A tyrosine stands at the end of a helix on the bacterial divalent-cation tolerance protein CutA, at one edge of a site that mixes nonpolar and charged side chains. The design aimed at this site was a three-helix minibinder of 71 residues. All structures and outcomes below are a model's predictions, and none was measured at the bench.

Target sequence: MDAIVIHCTVPDKRIAKDIAKCILKYRMAACVSAIERVDSLFSWDGEIEKEKEVMLMIKTLRCNFDKIKTLITELHPYNVPEIIALPIVECSKEYLQWLVHETKQQ

Starting binder sequence: MSRRQREELIARLREAARRLLDSGDEDSPRAHAIMAALAYARRNGIKAAELGIDEEVLDRFERKFERFISQ

The two are predicted to dock like this:
């Protein structure tokens, strides 16, 4: 199965919305969900840093990863944005069919 | 946004804005991504002059992007 979920963290809700709408309008993904109020703790130069972020969950096909990564990298305020893909190991046939249909180019 | 993040963003967006103007392509996924990034920079207090473009140009890019995502 070639379906994936892409996780991407962004600094605020407005940039999350802009990314999501771009991806959907270009039919690069079938769905983008946003989880707000994510507290990210991470190590930077030996220090623990904190950021308040929004997590995007982008449901798409594996073949769309590179174009989504390119779009996000250009739009994202950070030089090295978090963009990771996780495989969807199982989903209903109907869900997969919908995902494929919504990511067809017109 | 930290001072370092701000400086890095400005440097990247100066180049991106130049590419957008030079290409003349304002309707591609890349063009719209750049416009959205420019809008983010402005919302965070970065002036058009810092990005190497006129205020009128930045206003136009913002309106074009807003029109795109509102359709």
């Amino acid at each position: 199965m070639d379906a994936i979920v892409i996780h991407c963290t962004v600094p605020d809700k407005r940039i999350a919305k802009d990314i999501a709408k771009c991806i959907l309008k270009y039919r690069m993904a079938a769905c983008v969900s946003a989880i707000e109020r994510v507290d990210s703790l991470f190590s930077w130069d030996g220090e623990i840093e904190k950021e308040k972020e929004v997590m995007l969950m982008i449901k798409t096909l594996r073949c769309n990863f590179d174009k989504i990564k390119t779009l996000i990298t250009e739009l994202h305020p950070y030089n090295v944005p978090e963009i990771i893909a996780l495989p969807i190991v199982e989903c209903s046939k109907e869900y997969l069919q919908w995902l494929v249909h919504e990511t067809k180019q017109q | 946004m930290s001072r370092r993040q701000r400086e890095e963003l400005i440097a990247r967006l100066r180049e991106a804005a130049r590419r957008l103007l030079d290409s003349g392509d304002e309707d591609s996924p890349r063009a719209h991504a750049i416009m959205a990034a420019l809008a983010y920079a402005r919302r965070n207090g970065i002036k058009a002059a810092e990005l190497g473009i006129d205020e009128e140009v930045l206003d136009r890019f913002e309106r074009k992007f807003e029109r795109f995502i509102s359709q």

At the start, the binder's first helix met the target's Glu74, His76, Pro77 and Asn79. Its second ran from the target's Tyr26, across Leu75, to Ile15, and its third lay along the target helix bearing Arg14, Asp18, Cys22 and Lys25. Every replacement was made in the binder.

## Mutant 1

With isoleucine in place of Pro29 and tryptophan in place of Phe68, predicted affinity stayed about level. Ile29, early in the second helix, kept proline's contacts with the target's Tyr26 and Met28 and also reached Leu71. Trp68, in the third helix, lay against the target's Cys22, Lys25 and Tyr26 just as phenylalanine had, so the larger ring found no new partner. The starting design was kept.

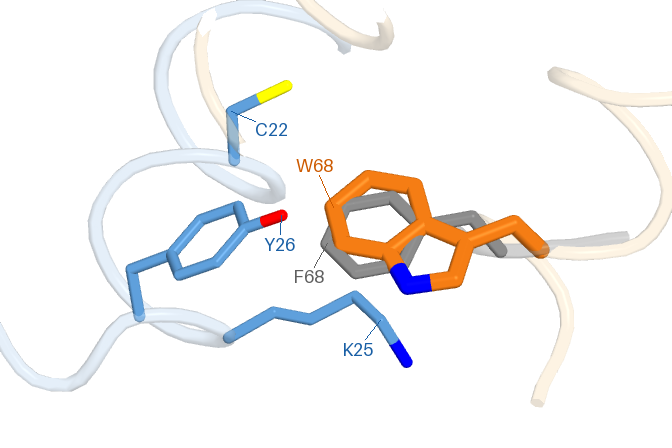
Tryptophan in place of Phe68 beside the target's Cys22, Lys25 and Tyr26, with the old side chain gray, the new one orange and target residues blue. Here and below, any dashes link polar atoms that lie close in one sampled model; the description keeps to bonds found in a majority of the models.

## Mutant 2

Serine in place of Ala16, together with glycine in place of Ala36, was predicted to improve binding. Position 16, in the first helix, only grazed the target's Glu74 before and after, while Gly36, in the second, gave up most of alanine's contact with the target's Leu75. The binder's Arg43 gained a salt bridge to the target's Asp18. Losing a methyl group may have let the helix settle differently, but neither replacement was tested alone. Both were carried forward.

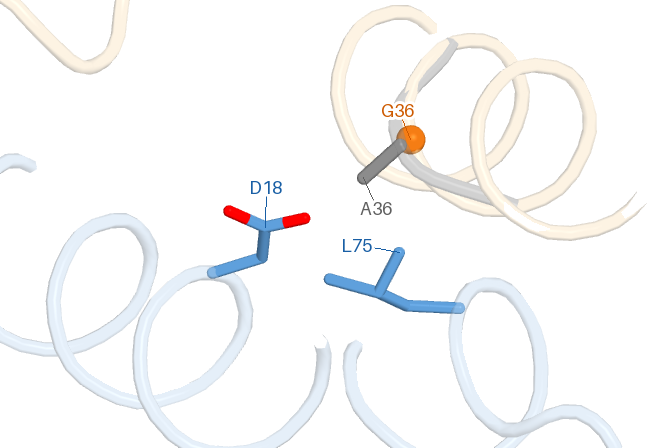
Glycine in place of Ala36, with the target's Asp18 and Leu75.

## Mutant 3

Leucine in place of Tyr40 and tryptophan in place of Phe65 sharply decreased predicted affinity relative to the best design so far. From the second helix, tyrosine had spanned the target's Pro11, Ile15 and Pro77; the shorter leucine reached only Ile15. Trp65, in the third helix, traded the target's Cys22 for Leu75, and the binder's salt bridges to Arg14 and Asp18 of the target disappeared. Poor fit at either position could have been responsible.

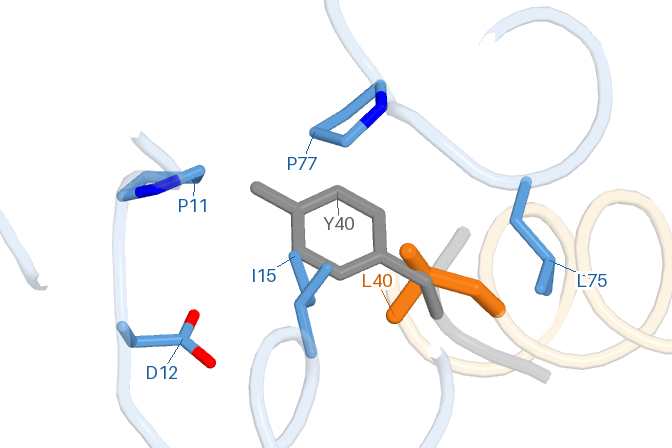
Leucine in place of Tyr40, with the target's Pro11, Asp12, Ile15, Leu75 and Pro77.

## Mutant 4

Arginine in place of Glu66 and aspartate in place of Gln71 were predicted to be tolerated, without gain, and were not kept. Glu66, in the third helix, had paired with the target's Arg14. Arginine faced that like charge but paired with the target's Asp18 instead, so one salt bridge apparently stood in for another. The terminal residue 71 only brushed the target's Lys25 in either form.

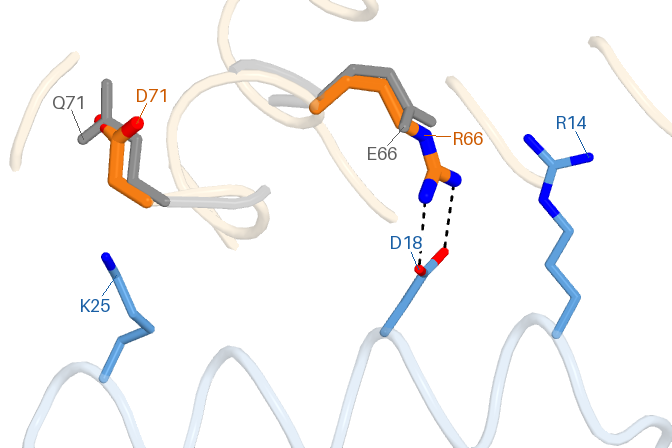
Arginine in place of Glu66 and aspartate in place of Gln71, near the target's Arg14, Asp18 and Lys25.

## Mutant 5

A mutant with tryptophan in place of His32 and aspartate in place of Arg43, both in the second helix, scored far below the best design so far. Trp32 kept the hydrogen bond to the target's Tyr26 and added packing. Asp43 formed a salt bridge with the target's Arg14, but arginine's bridge to Asp18 was gone, as was the binder's Glu66 bridge to Arg14. Relieving an apparent charge repulsion may simply have disturbed a wider network.

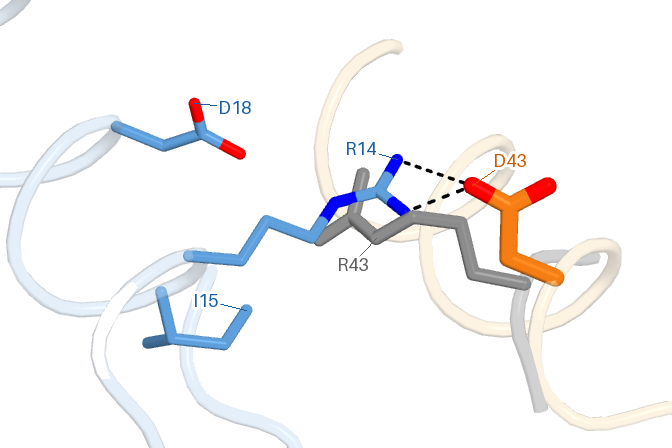
Aspartate in place of Arg43, with the target's Arg14, Ile15 and Asp18.

## Mutant 6

Serine in place of Gln5 and proline in place of Glu66 were predicted to be very damaging. Position 5, in the first helix, merely shifted a faint contact from the target's Tyr78 to Asn79. Pro66 lost the salt bridge to the target's Arg14 and made no lasting contact. Proline lacks the backbone hydrogen that a helix needs, so distortion of the third helix was a plausible cause.

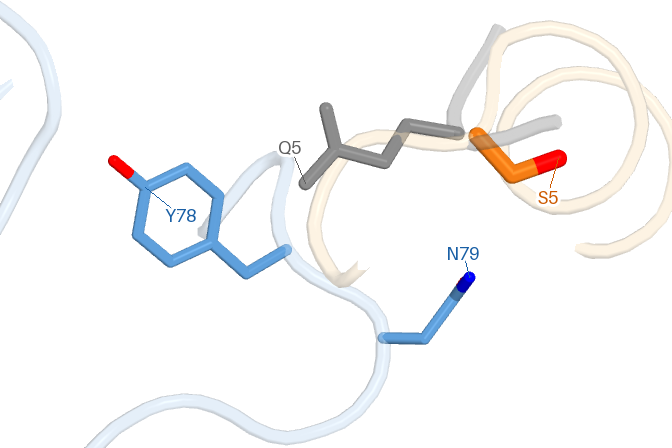
Serine in place of Gln5, near the target's Tyr78 and Asn79.

## Mutant 7

Isoleucine in place of Tyr40, glutamine in place of Arg43 and phenylalanine in place of Ile69 made the design far less likely to bind, by the model. It could not be placed reliably on the target, so the new contacts were unknown. The original residues had covered the target's Pro11, Ile15 and Pro77, bridged to Asp18, and rested on Lys21, respectively.

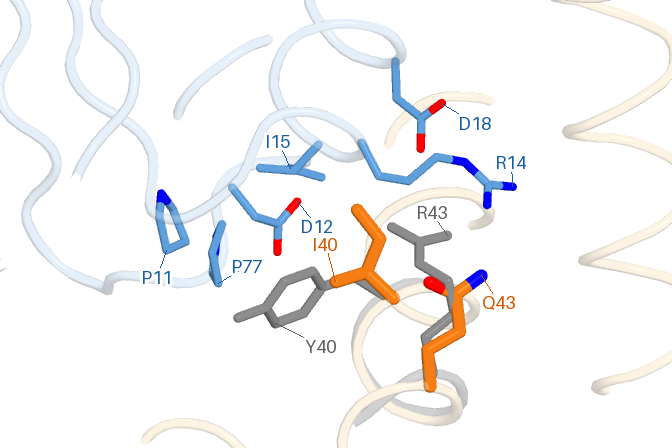
Isoleucine in place of Tyr40 and glutamine in place of Arg43, laid onto the earlier design's pose by the target's Pro11, Arg14, Ile15, Asp18 and Pro77.

## Mutant 8

Predicted affinity fell steeply with alanine in place of Ser16, arginine in place of Tyr40 and arginine in place of Phe68. Position 16 stayed marginal. Arg40 gained a salt bridge to the target's Asp12 and still touched Ile15, but left both prolines. Of phenylalanine's target partners, Arg68 kept only Tyr26. The new charge pair seemingly could not make up for the lost ring packing.

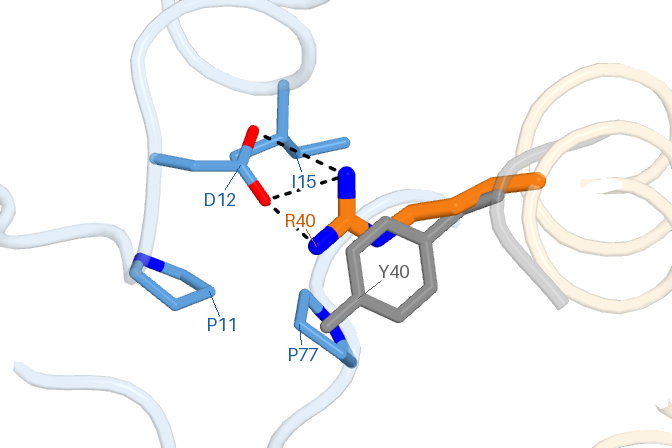
Arginine in place of Tyr40, with the target's Pro11, Asp12, Ile15 and Pro77.

## Mutant 9

Leucine in place of Ala33 and glutamate in place of Ile34 were predicted to impair binding. From the second helix, Leu33 added the target's Cys22 and Leu71 to alanine's partners, Glu74 and Leu75. Glu34 put a negative charge beside the target's Glu74, which isoleucine had only skimmed, and the binder's Arg12 and Arg19 lost their bonds to that residue. Repulsion, crowding or both may have outweighed the extra packing.

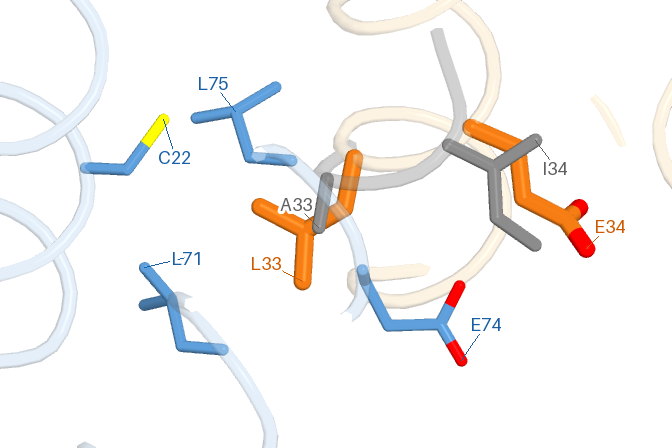
Leucine in place of Ala33 and glutamate in place of Ile34, with the target's Cys22, Leu71, Glu74 and Leu75.

## Mutant 10

Leucine in place of His32, arginine in place of Tyr40 and tyrosine in place of Gln71 scored below the best design so far. Leucine could not reproduce histidine's hydrogen bond to the target's Tyr26, and Tyr71 found no stable partner. Arg40 again paired with the target's Asp12, this time keeping Pro77 as well as Ile15, though not Pro11. The binder's Arg43 lost its bridge to the target's Asp18.

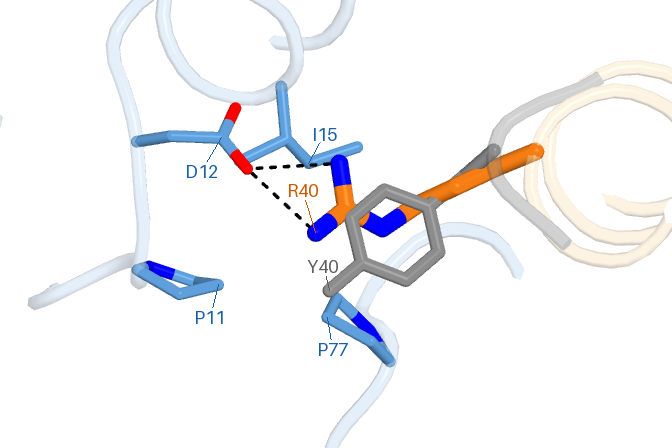
Arginine in place of Tyr40, among the target's Pro11, Asp12, Ile15 and Pro77.

## Mutant 11

Methionine in place of Leu9 and aspartate in place of Phe68 left predicted affinity essentially unchanged, and were not adopted. Met9, in the first helix, covered the target's Pro77 as leucine had. Asp68 abandoned the ring's packing on the target's Cys22, Lys25 and Tyr26, retaining just a slight touch on Lys25. The ring thus seemed dispensable here, although new contacts, such as the binder's Ile69 on the target's Cys22, may have compensated.

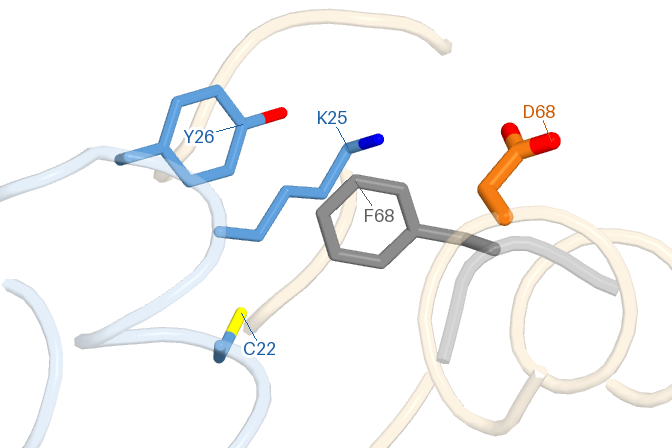
Aspartate in place of Phe68, with the target's Cys22, Lys25 and Tyr26.

## Mutant 12

Leucine in place of Ile34 and arginine in place of Phe65 brought a large decrease in predicted affinity. Position 34 remained at the fringe of the target's Glu74. Arg65 exchanged packing on the target's Asp18 and Cys22 for a salt bridge to Asp18, while the binder's Arg43 switched to the target's Asp12 and its Glu66 let go of Arg14. The added charge may have competed with existing pairs.

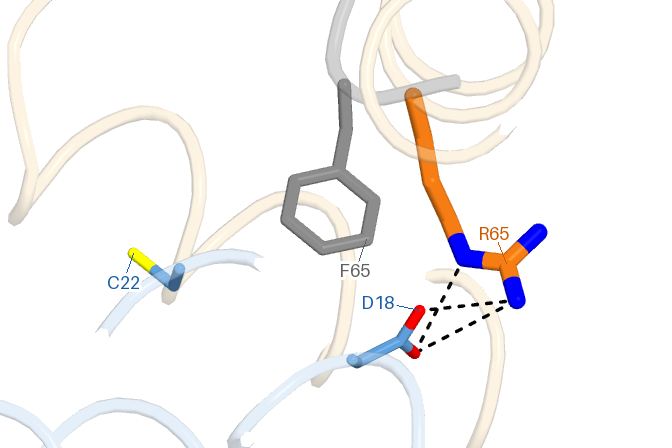
Arginine in place of Phe65, with the target's Asp18 and Cys22.

## Mutant 13

Threonine in place of Arg30, glutamate in place of Ala49 and leucine in place of Ile69 increased predicted affinity. Thr30, in the second helix, still lay against the target's Glu74 but lacked arginine's salt bridge. Position 49, in a loop, stayed clear of the target. Leu69, in the third helix, extended isoleucine's packing on the target's Lys21 to Asp18. Leucine also suits helices better, though its share of the gain was not isolated. All three were carried forward.

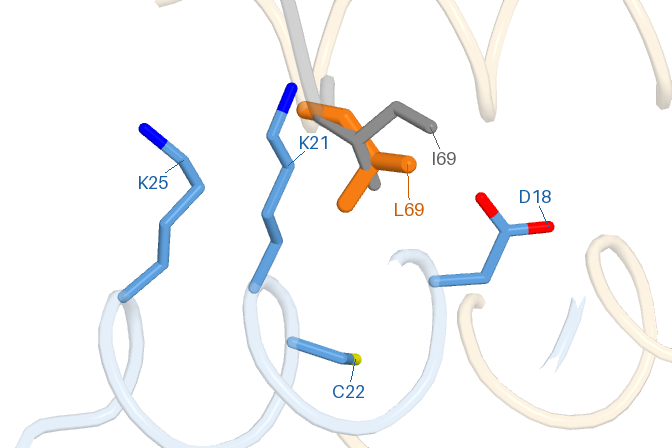
Leucine in place of Ile69, with the target's Asp18, Lys21, Cys22 and Lys25.

## Mutant 14

Tryptophan in place of Glu66, serine in place of Leu69 and glutamate in place of Gln71 were predicted to impair binding severely against the updated best design so far. Trp66 hardly met the target's Arg14, glutamate's former partner. Ser69 swapped packing on the target's Asp18 and Lys21 for a backbone hydrogen bond to Lys21. Residue 71 kept its backbone bond to the target's Lys25, so the other two changes looked the likelier causes.

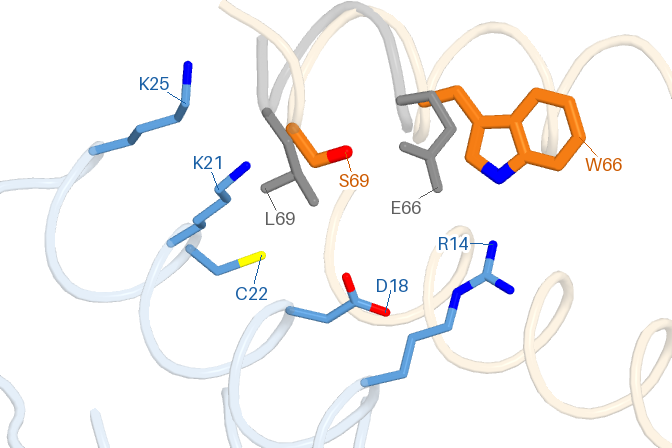
Serine in place of Leu69 and tryptophan in place of Glu66, with the target's Arg14, Asp18, Lys21, Cys22 and Lys25.

## Mutant 15

With tyrosine in place of Arg43, lysine in place of Phe65 and glutamate in place of Gln71, the design was much less likely to bind, by the model. Tyr43 still leaned on the target's Arg14 but could not form a salt bridge with Asp18. Lys65 formed one, at the cost of phenylalanine's packing there, and residue 71 kept its contact. As in mutant 12, a charge appeared to be a poor substitute for this ring.

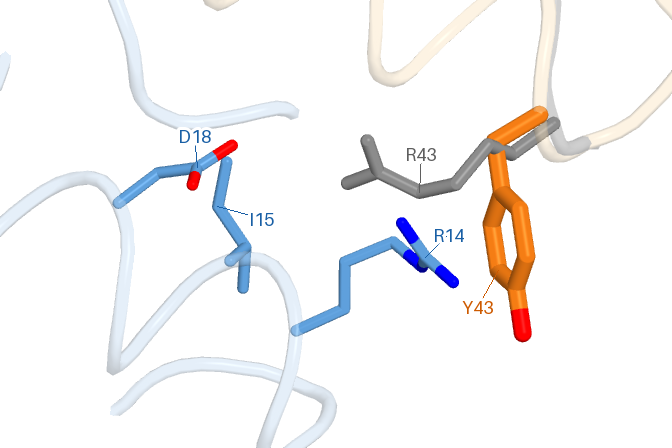
Tyrosine in place of Arg43, with the target's Arg14, Ile15 and Asp18.

## Mutant 16

Aspartate in place of Glu8, aspartate in place of Leu9 and lysine in place of Arg43 scored far below the best design so far. In the first helix, Asp8 lost a faint contact with the target's Asn79, and Asp9 gave up leucine's nonpolar cover of Pro77. Lys43 stayed beside the target's Arg14 without bridging to Asp18, suggesting that positive charge alone did not reproduce arginine's reach.

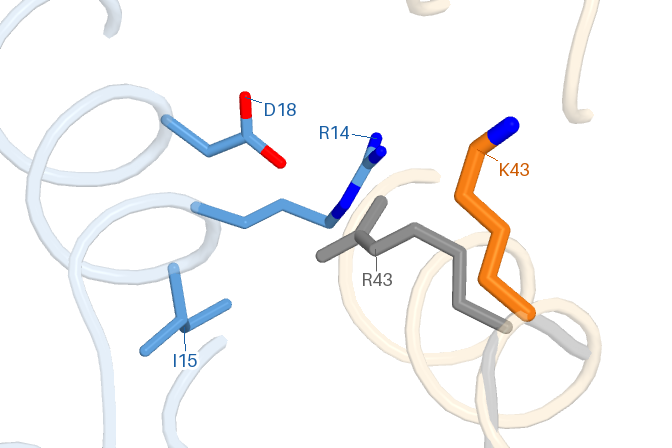
Lysine in place of Arg43, with the target's Arg14, Ile15 and Asp18.

## Mutant 17

Glycine in place of Ala33 and lysine in place of Ala37 were predicted to be highly damaging. Gly33 lost most of alanine's packing on the target's Glu74 and Leu75. Ala37, a turn further along, had rested on Leu75; lysine also hydrogen-bonded to the target's backbone at Thr73, Glu74 and His76. The binder's Arg12 lost its bonds to the latter two, so lysine may have displaced it.

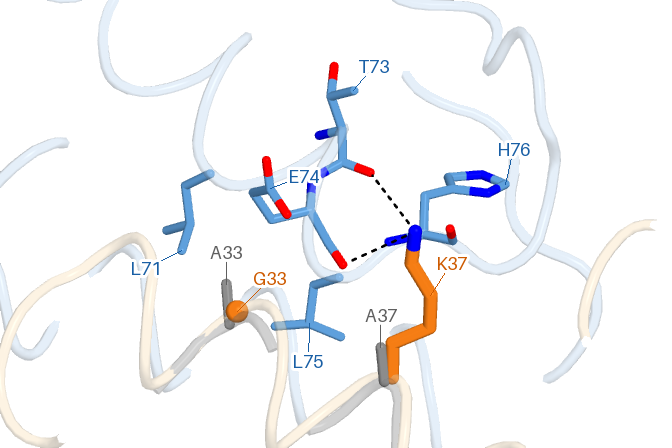
Lysine in place of Ala37 and glycine in place of Ala33, with the target's Leu71, Thr73, Glu74, Leu75 and His76.

## Mutant 18

Predicted affinity decreased with serine in place of Ala33 and lysine in place of Phe68. The more polar Ser33 kept the target's Glu74 but lost Leu75. Lys68 retained only the backbone bond to the target's Lys25, and the binder's Asp27 and Ser28 lost their backbone bonds to the target's Tyr26. Since aspartate had been tolerated at 68, loss of the ring alone was an unlikely explanation.

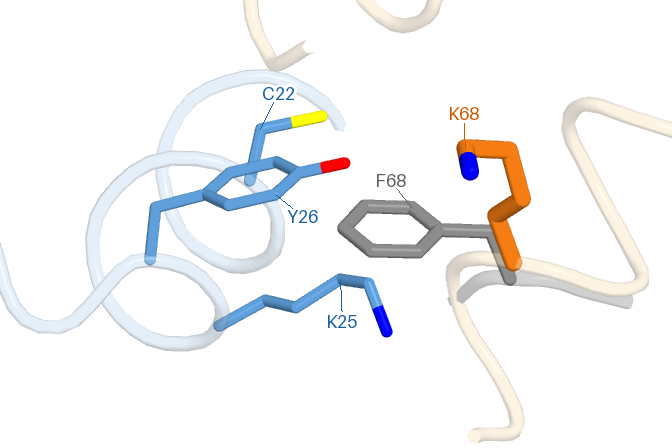
Lysine in place of Phe68, with the target's Cys22, Lys25 and Tyr26.

## Mutant 19

Tyrosine in place of Arg12, glutamine in place of Arg43 and histidine in place of Phe65 greatly decreased predicted affinity. The model found no dependable arrangement for the complex. Arg12, in the first helix, had hydrogen-bonded to the target's Asn79 and the backbone of Glu74 and His76, a pattern that a single hydroxyl could hardly match. The other two residues had both engaged the target's Asp18.

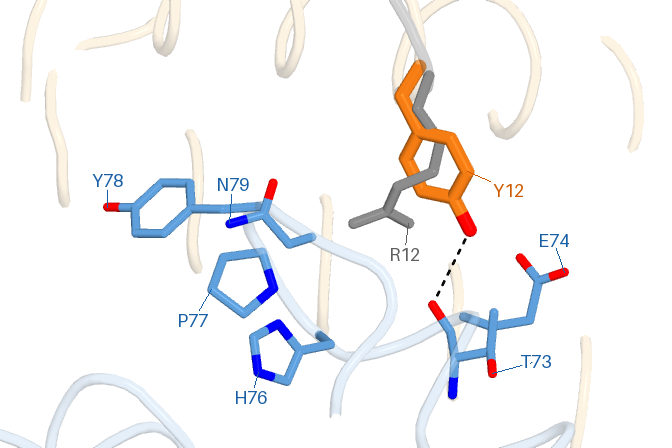
Tyrosine in place of Arg12, with the target's Thr73, Glu74, His76, Pro77, Tyr78 and Asn79.

## The resulting design

Mutant 13 was the best overall, with a confidently modelled interface and a predicted affinity far above that of the start. It carried serine in place of Ala16, threonine in place of Arg30, glycine in place of Ala36, glutamate in place of Ala49 and leucine in place of Ile69.

Final binder sequence: MSRRQREELIARLRESARRLLDSGDEDSPTAHAIMGALAYARRNGIKAEELGIDEEVLDRFERKFERFLSQ

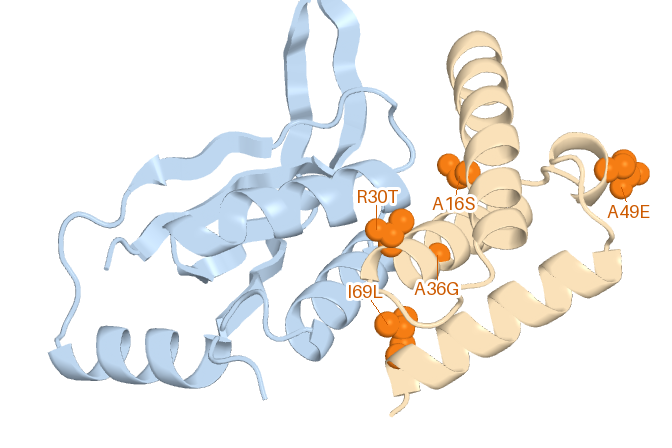
The final complex, with the target pale blue, the binder pale orange and side chains that differ from the start as orange spheres.

## What the target wanted

Replacements always came in groups, so these preferences are inferences. The predictions favored small nonpolar residues facing the target's Glu74 and Leu75, with alanine at binder positions 33 and 37 and glycine accepted at 36. They favored tyrosine at 40, spanning the target's Pro11, Ile15 and Pro77, and leucine or methionine at 9. Around the target's Asp18, they favored arginine at binder position 43, phenylalanine at 65 and leucine at 69. Every mutant that altered 33, 40, 43 or 65 scored lower.

The favored polar contacts ran from the binder's Arg12 to the target's backbone and Asn79, from its Arg19 to the target's Glu74, and from its His32 and nearby loop to the target's Tyr26. Position 66 accepted either glutamate or arginine, each making a salt bridge, and 68 accepted tryptophan or aspartate, though mutants with a positive charge there fared worse.

The predictions argued against proline within the third helix, an acid beside the target's Glu74, and trading the rings at 40 and 65 for salt bridges. New contacts often came at the expense of existing ones, and those exchanges were seldom predicted to help.